Mutating a minibinder against a RidA family protein

The binder covered a surface of its target, a RidA family protein from Alphaproteobacteria, formed by several loops and one face of a helix. Hydrophobic side chains lay there among charged residues and exposed backbone groups. All structures and binding outcomes described here were predicted from models of the two proteins together, and none was measured.

Target sequence: MTVHLSPYARNNEVVFTSGQGGFNEQGLIQGDIAEQTVRTLRCIEKLLAESDLTLADVGKTTVWLARAEDFAAFNSAYADVFGNHKPARTTVVSGLVVAGGLVEIEAIAWKHAVADAGTSKHG

Starting binder, 65 residues: SPLALMRFYMMLRQGVPDITDEQVLLSRILFRYYRKRGMSLEESYERLSKMSLEELEREVERVQQ

Here is the predicted structure of the unmutated complex.
């Protein structure tokens, strides 16, 4: 079965990832919200690397959480991965299509000059 | 390789979002088998994403003979 999507799309300098979930080394969506968040962001990181981008180049994320009570643990894990880089972010609660999924994230990224990184809004 | 397997899981989850754990585990076995025999990542995915659970089970039995 195929779906009508690409893992990411690129228009010159800008990359848009599809929504990613947090699969483990066996390809299963398992683990708590913190584990799934880290794995999801590592998947995004690997997709961006195909365009020579890193998580530091992410300007915007959109986050879908399955449960509102997961926000604090999600936010802590997300912050640990991004460190001092703070993309604009939308976070909402929604049902997720992927079985066992607690979080789904998509990212928009592009190469930043140092000055441009300083003008990004905090999410 | 670890990178090829990770890419396969991304494609599988995006292409078959309701895939079951059993289907994923069987697909992993077959992916490794096909890759070891020189099949491309894309061909392996296309073949495996079209298989039902029963087809995956039969194919795993066949390759483990």
């Amino acid at each position: 079965m195929t779906v009508h999507l690409s893992p990411y799309a690129r228009n010159n300098e800008v990359v848009f990832t599809s929504g990613q979930g947090g699969f483990n080394e066996q390809g299963l969506i398992q683990g708590d919200i913190a584990e799934q968040t880290v794995r999801t962001l590592r998947c995004i990181e690997k997709l961006l690397a195909e365009s020579d981008l890193t998580l530091a180049d992410v300007g915007k994320t959109t986050v879908w959480l399955a449960r509102a009570e997961d926000f604090a643990a999600f936010n802590s894990a997300y912050a640990d991965v991004f460190g001092n880089h703070k993309p604009a972010r939308t976070t909402v609660v929604s049902g997720l299509v992927v079985a066992g999924g607690l979080v789904e994230i998509e990212a928009i990224a592009w190469k930043h000059a140092v000055a441009d990184a300083g003008t990004s809004k905090h999410g | 390789s670890p990178l090829a397997l990770m890419r396969f899981y991304m494609m599988l989850r995006q292409g078959v979002p309701d895939i079951t754990d059993e289907q994923v585990l069987l697909s992993r076995i077959l992916f490794r088998y096909y890759r070891k025999r020189g099949m491309s990542l894309e061909e392996s995915y296309e073949r495996l994403s079209k298989m039902s659970l029963e087809e995956l089970e039969r194919e795993v039995e066949r390759v483990q003979q």

The binder's first helix lay against target Phe23, the adjoining loop and the helix bearing Cys43, Lys46, Leu47 and Glu50. Its connecting loop reached target Val97, and its second helix covered target Leu28. Each round mutated the best design so far, called the reference, and was judged against it.

Round 1 introduced p.Tyr9Val in the first helix, where the tyrosine rested against target Phe23, Gln26 and Gly27 and hydrogen-bonded to the backbone of Glu25 and Gln26. The predicted effect was strongly negative. No reliable binding arrangement emerged, plausibly because valine had neither the reach nor the hydroxyl to engage this loop.

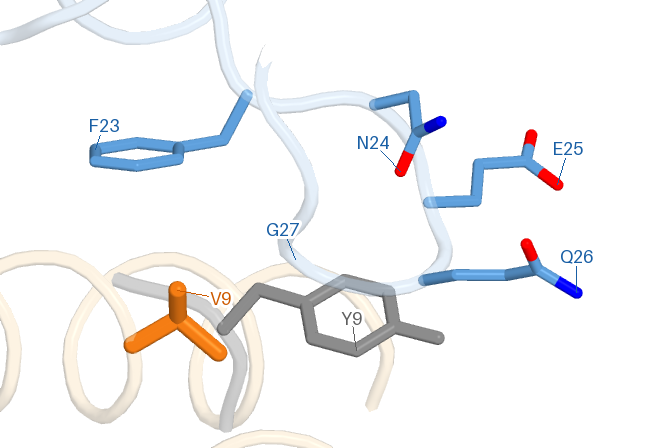
The p.Tyr9Val site, with the old side chain gray, the new one orange and target residues Phe23 through Gly27 blue. In every panel, a dashed line is a polar contact in that particular model; the discussion ignores those that don't recur across predictions.

Round 2 combined p.Arg7Tyr + p.Met10Phe in the same helix. Arg7 had formed a salt bridge with target Glu50, while Met10 touched target Phe23, Cys43 and Leu47. The pair was predicted to improve binding and became the reference. Tyr7 met target Pro7 and Leu47 and hydrogen-bonded to Glu50, and Phe10 settled among target Leu5, Pro7, Ser18, Gln20 and Phe23. Binder Met6 also reached target Cys43. The rings probably filled the surface better, though this round could not apportion the credit.

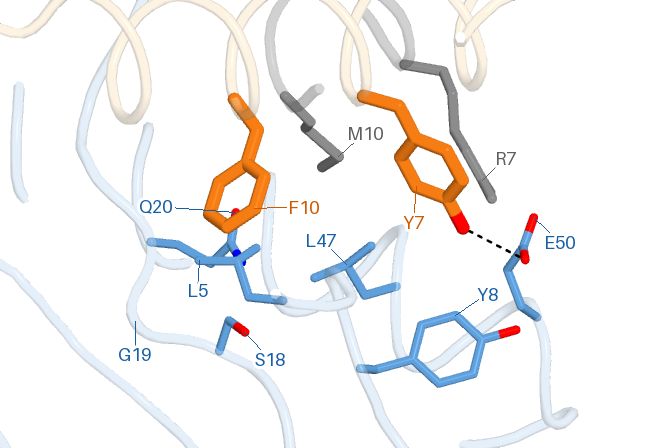
The p.Arg7Tyr + p.Met10Phe sites with target Leu5, Tyr8, Ser18, Gln20, Leu47 and Glu50.

Round 3 tested p.Asp18Ile in the connecting loop, where the aspartate only grazed target Ala99. The mutation was predicted to diminish binding greatly, and the binder could not be placed with certainty. So faint a contact did not explain the loss; aspartate may have supported the loop's own shape.

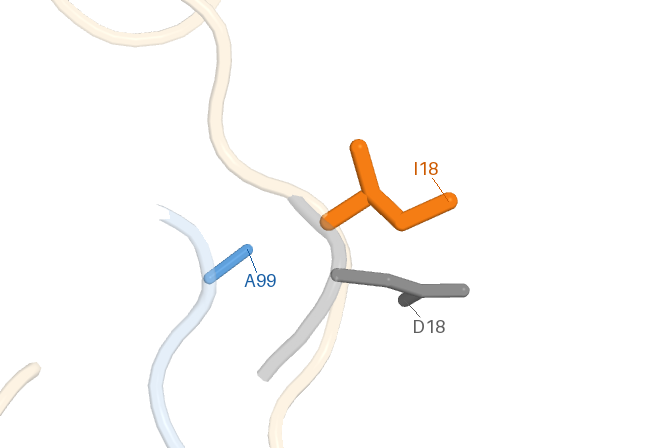
The p.Asp18Ile variant laid onto the reference pose, beside target Ala99.

In round 4, p.Arg13Ala shortened a first-helix residue that hydrogen-bonded to the backbone of target Gly27 and leaned on Ile29 and Val98. The predicted effect was negative. Ala13 touched target Phe23 and Val98, but the Gly27 bond and Ile29 contact were gone, a likely cause. Binder Met6 also lost target Phe23, and binder Pro17 lost its backbone hydrogen bond with target Ala99.

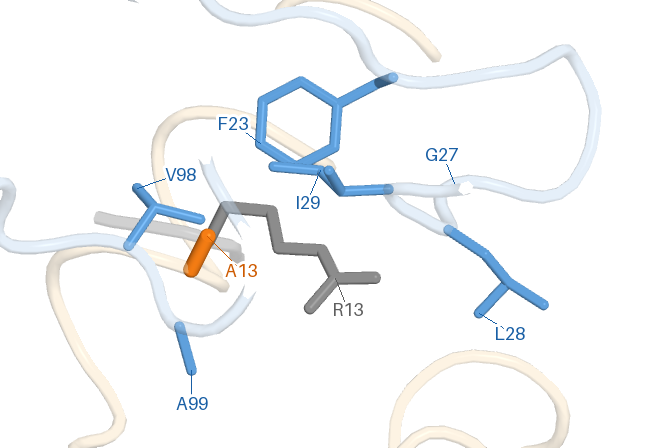
The p.Arg13Ala site among target Phe23, Gly27, Ile29, Val98 and Ala99.

Round 5 brought p.Met6Phe, at a first-helix position facing target Phe23, Cys43, Lys46 and Leu47. It was predicted to boost binding and was carried forward. Phe6 kept the same neighbors, suggesting that a broad, rigid ring fitted them better than a flexible chain. Elsewhere, binder Gln14 gained contact with target Leu5, and binder Asp21 formed a hydrogen bond to target Gln30.

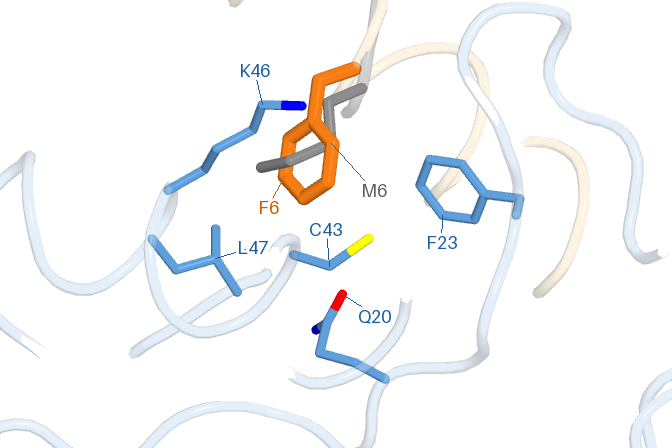
The p.Met6Phe site with target Gln20, Phe23, Cys43, Lys46 and Leu47.

In round 6, p.Phe10Lys replaced the ring lying among target Leu5, Pro7, Ser18, Gln20 and Phe23. This was predicted to impair binding severely. Lys10 hydrogen-bonded to Ser18 but lost Leu5, and the bond from binder Asp21 to target Gln30 disappeared. The new hydrogen bond probably could not repay the cost of removing the ring and partly burying a charge.

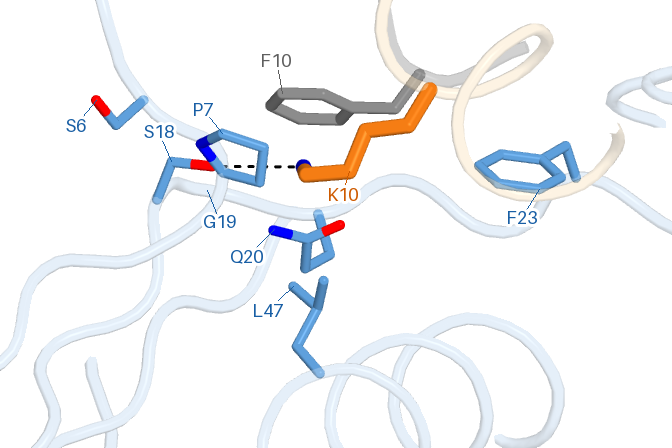
The p.Phe10Lys site with target Pro7, Ser18, Gln20 and Phe23.

Round 7 paired p.Met11Glu + p.Asp18Glu. Met11, in the first helix, brushed target Val3 and Leu5, as Asp18 did target Ala99. The predicted effect was strongly negative, with no dependable model of the complex. A charge near hydrophobic residues or a disturbed binder loop could each have been responsible.

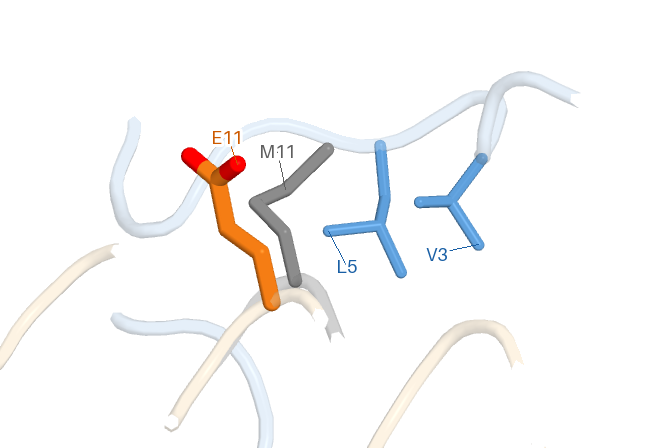
The p.Met11Glu site, with the variant laid onto the reference pose, near target Val3 and Leu5.

Round 8 made p.Pro17Lys in the connecting loop. The proline sat against target Val97, and its backbone hydrogen-bonded to that of target Ala99. The mutation was predicted to diminish binding sharply and left the binder's position unresolved. Proline's ring restricts the backbone, so it may have held the loop ready for both contacts.

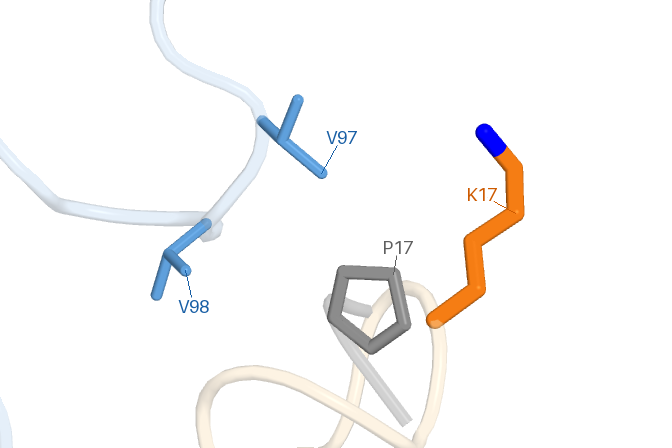
The p.Pro17Lys variant laid onto the reference pose, beside target Val97 and Val98.

Round 9 applied p.Phe10Met, putting the original residue where the ring contacted target Leu5, Pro7, Ser18, Gln20 and Phe23. A large negative effect was predicted. Methionine lost Leu5 and only skimmed the others. Because binder Tyr7 stayed in place, this round isolated the value of Phe10 and suggested that the site needed aromatic bulk as well as hydrophobicity.

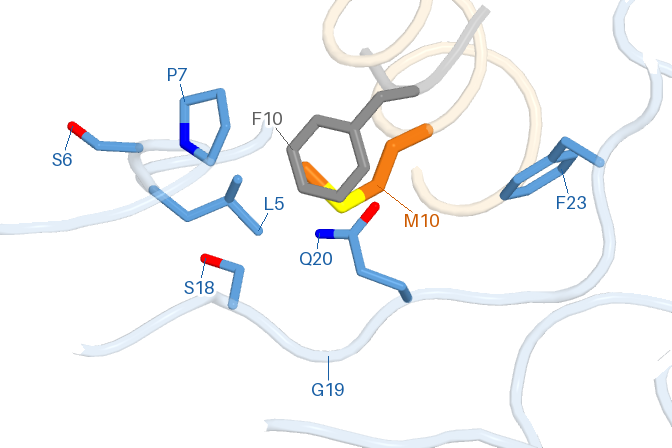
The p.Phe10Met site with target Leu5, Pro7, Ser18, Gln20 and Phe23.

Round 10 tried p.Pro17Gln at the loop residue that engaged target Val97 and Ala99. It was predicted to impair binding. Gln17 made no lasting contact, binder Gln14 lost target Leu5, and binder Asp21 lost its bond to target Gln30. Binder Tyr7 and Tyr9 gained contacts with target Glu50 and Glu25, respectively, but these apparently could not replace proline's packing and rigidity.

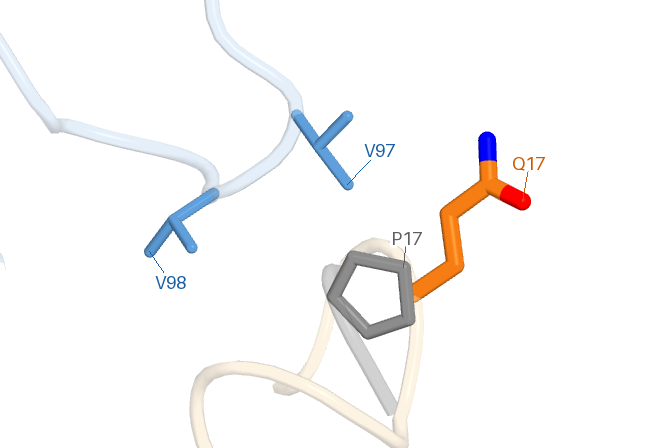
The p.Pro17Gln site beside target Val97 and Val98.

In round 11, p.Tyr7Glu + p.Pro17Trp changed the tyrosine on target Pro7 and Leu47 and the proline at target Val97 and Ala99. Together they were predicted to diminish binding greatly, and no convincing complex formed. Glutamate might have been repelled by target Glu50, and tryptophan might have distorted the loop, but their effects were not separated.

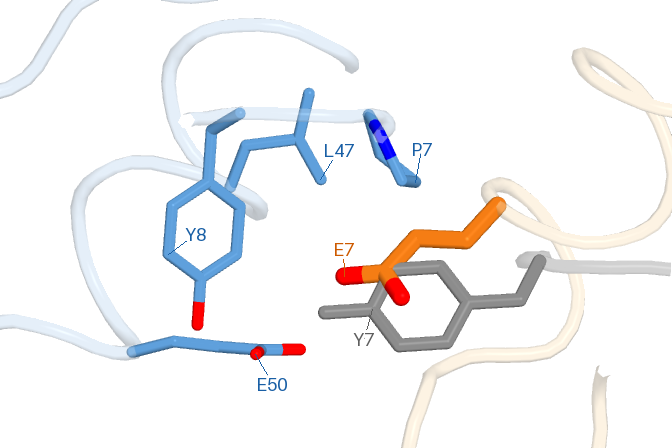
The p.Tyr7Glu site with target Pro7, Tyr8, Leu47 and Glu50.

Round 12 introduced p.Leu25Phe + p.Glu46Ala. Leu25, in the second helix, lay against target Gln26 and Leu28, while Glu46, in the third, lightly touched target Met1 and Thr2. The predicted effect was negative. Phe25 found no stable partner, Ala46 only grazed Thr2, and binder Asp21 lost its bond to target Gln30. The ring may have fitted poorly, although the alanine could also have contributed.

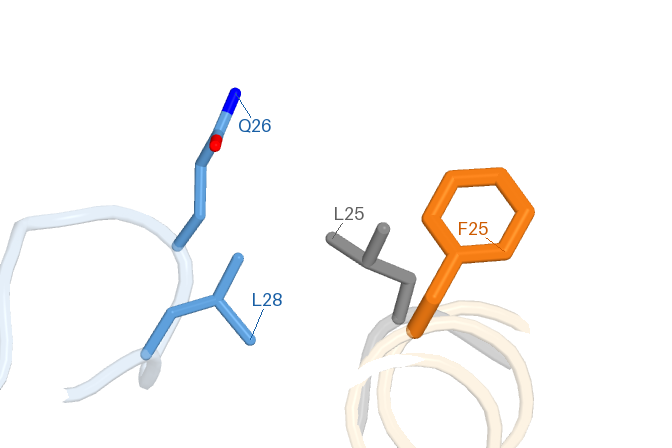
The p.Leu25Phe site beside target Gln26 and Leu28.

Round 13 tested p.Phe6Val + p.Pro17Gly, replacing the ring against target Phe23, Cys43, Lys46 and Leu47 and the proline against target Val97 and Ala99. The combination was predicted to impair binding heavily. No trustworthy placement was found. Valine could have left a gap and glycine could have loosened the loop, with the share of each unknown.

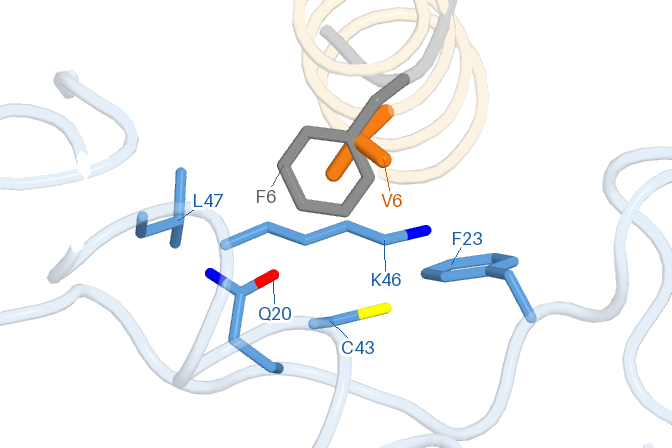
The p.Phe6Val site with target Gln20, Phe23, Cys43, Lys46 and Leu47.

In round 14, p.Tyr7Val altered only the residue covering target Pro7 and Leu47. The mutation was predicted to diminish binding. Val7 had no persistent contact, probably because it was too short to span the gap. Binder Tyr9 regained its bond to the backbone of target Glu25, while binder Asp21 lost its bond to target Gln30.

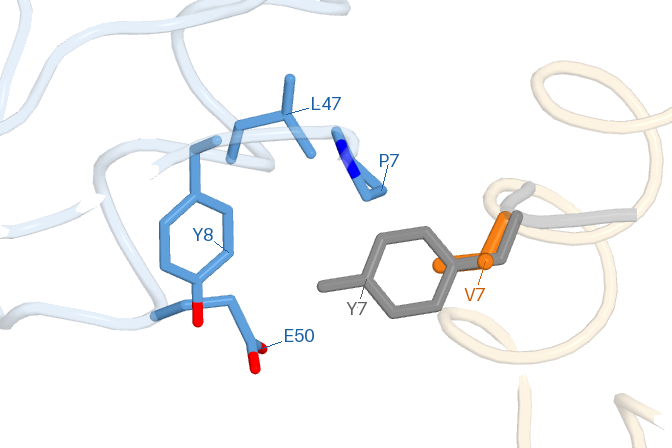
The p.Tyr7Val site with target Pro7, Tyr8, Leu47 and Glu50.

Round 15 made p.Arg13His, where arginine bonded to the backbone of target Gly27 and touched Ile29 and Val98. The predicted effect was positive, and this design became the reference. His13 preserved all those interactions and added target Phe23. Its compact ring seemed to offer a hydrogen-bond donor and a flat packing face at suitable distances.

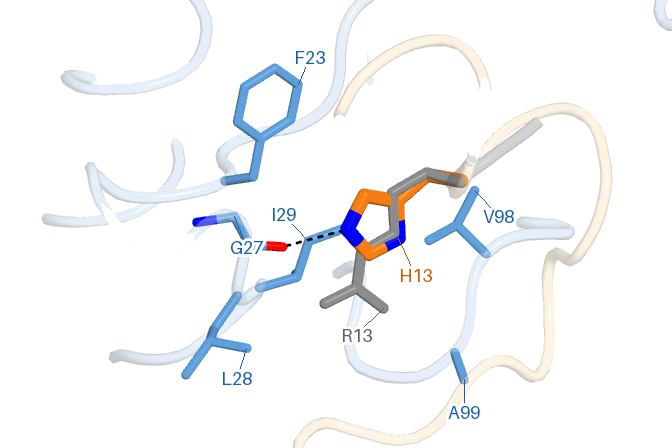
The p.Arg13His site among target Phe23, Gly27, Ile29 and Val98.

Round 16 combined p.Leu3Tyr + p.Phe6Ile in the first helix. Leu3 touched target Glu50, and Phe6 contacted target Phe23, Cys43, Lys46 and Leu47. A strongly negative effect was predicted, with no well-defined binding mode. Isoleucine, branched near the backbone, may have substituted poorly for the ring, but a role for Tyr3 could not be excluded.

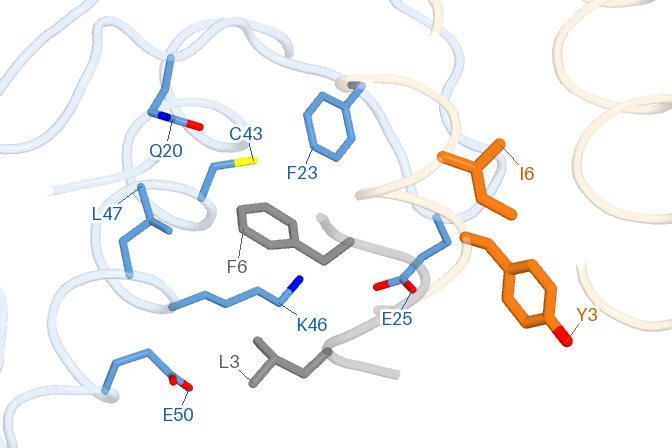
The p.Leu3Tyr + p.Phe6Ile variant laid onto the reference pose, with target Phe23, Cys43, Lys46, Leu47 and Glu50.

In round 17, p.His13Tyr enlarged the ring that met target Phe23, Ile29 and Val98 and bonded to the backbone of Gly27. It was predicted to impair binding. Tyr13 retained these interactions and also pressed against Gly27, and binder Pro17 gained target Val98, so the local contacts did not explain the result. Binder Tyr45 lost its bond to the backbone of target Met1, perhaps because the larger ring shifted the binder.

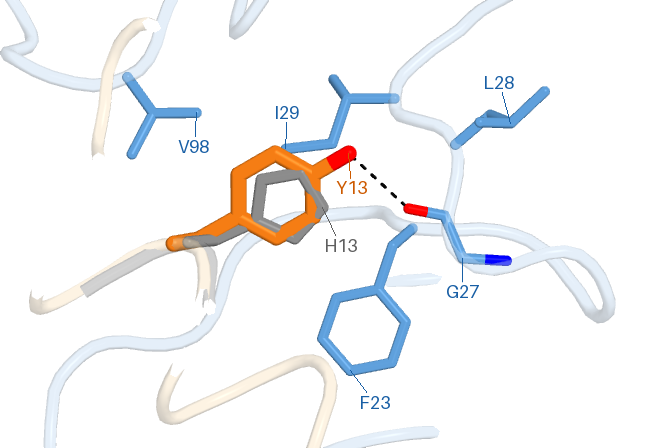
The p.His13Tyr site among target Phe23, Gly27, Leu28, Ile29 and Val98.

Round 18 tested p.Tyr45Arg in the third helix, where tyrosine hydrogen-bonded to the backbone of target Met1. The predicted effect was large and negative, and the complex could not be modeled reliably. Arginine can also donate hydrogen bonds, so the tyrosine's shape, or its packing within the binder, may have mattered.

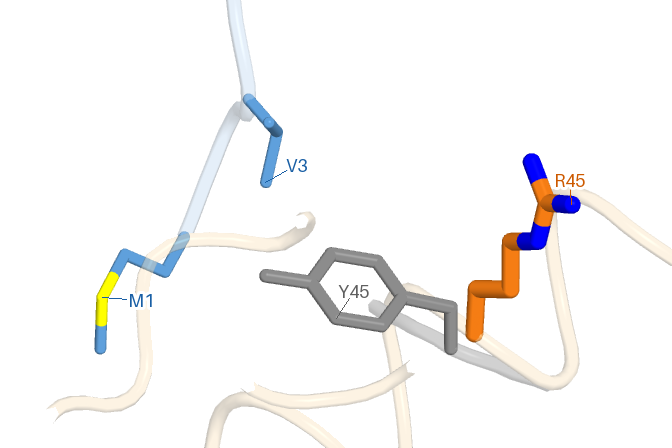
The p.Tyr45Arg variant laid onto the reference pose, near target Met1 and Val3.

The best design overall was the reference from round 15, carrying p.Met6Phe + p.Arg7Tyr + p.Met10Phe + p.Arg13His. Together these mutations were predicted to improve binding greatly over the start, and the interface was modeled with confidence.

Final binder: SPLALFYFYFMLHQGVPDITDEQVLLSRILFRYYRKRGMSLEESYERLSKMSLEELEREVERVQQ

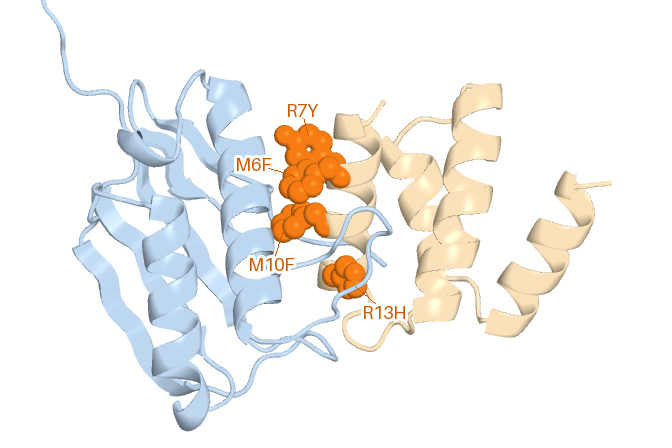
The whole final complex, with the target pale blue, the binder pale orange and the side chains that differ from the start as orange spheres.

For this target, the predictions favored an aromatic face on the binder's first helix, gathered around target Phe23. Phenylalanine outperformed methionine at binder position 6, against the target helix, and at position 10, where it reached target Leu5 and Pro7. Tyrosine was preferred to valine at position 7, over target Pro7 and Leu47, and at position 9, where it bonded to the target's loop backbone. Position 13 did best with histidine, a small ring able both to pack and to bond to target Gly27.

Beyond that helix, the predictions favored keeping binder Pro17 and Asp18 in the loop and Tyr45 beside the target's N terminus. Binder Asp21, Val24 and Leu25 covered target Leu28, although none was tested alone. The changes to avoid were a lysine at position 10, small side chains at 7, 9 or 13, a tyrosine at 13, and replacement of the loop proline. Even a residue with little target contact, such as Asp18, could matter greatly to predicted binding.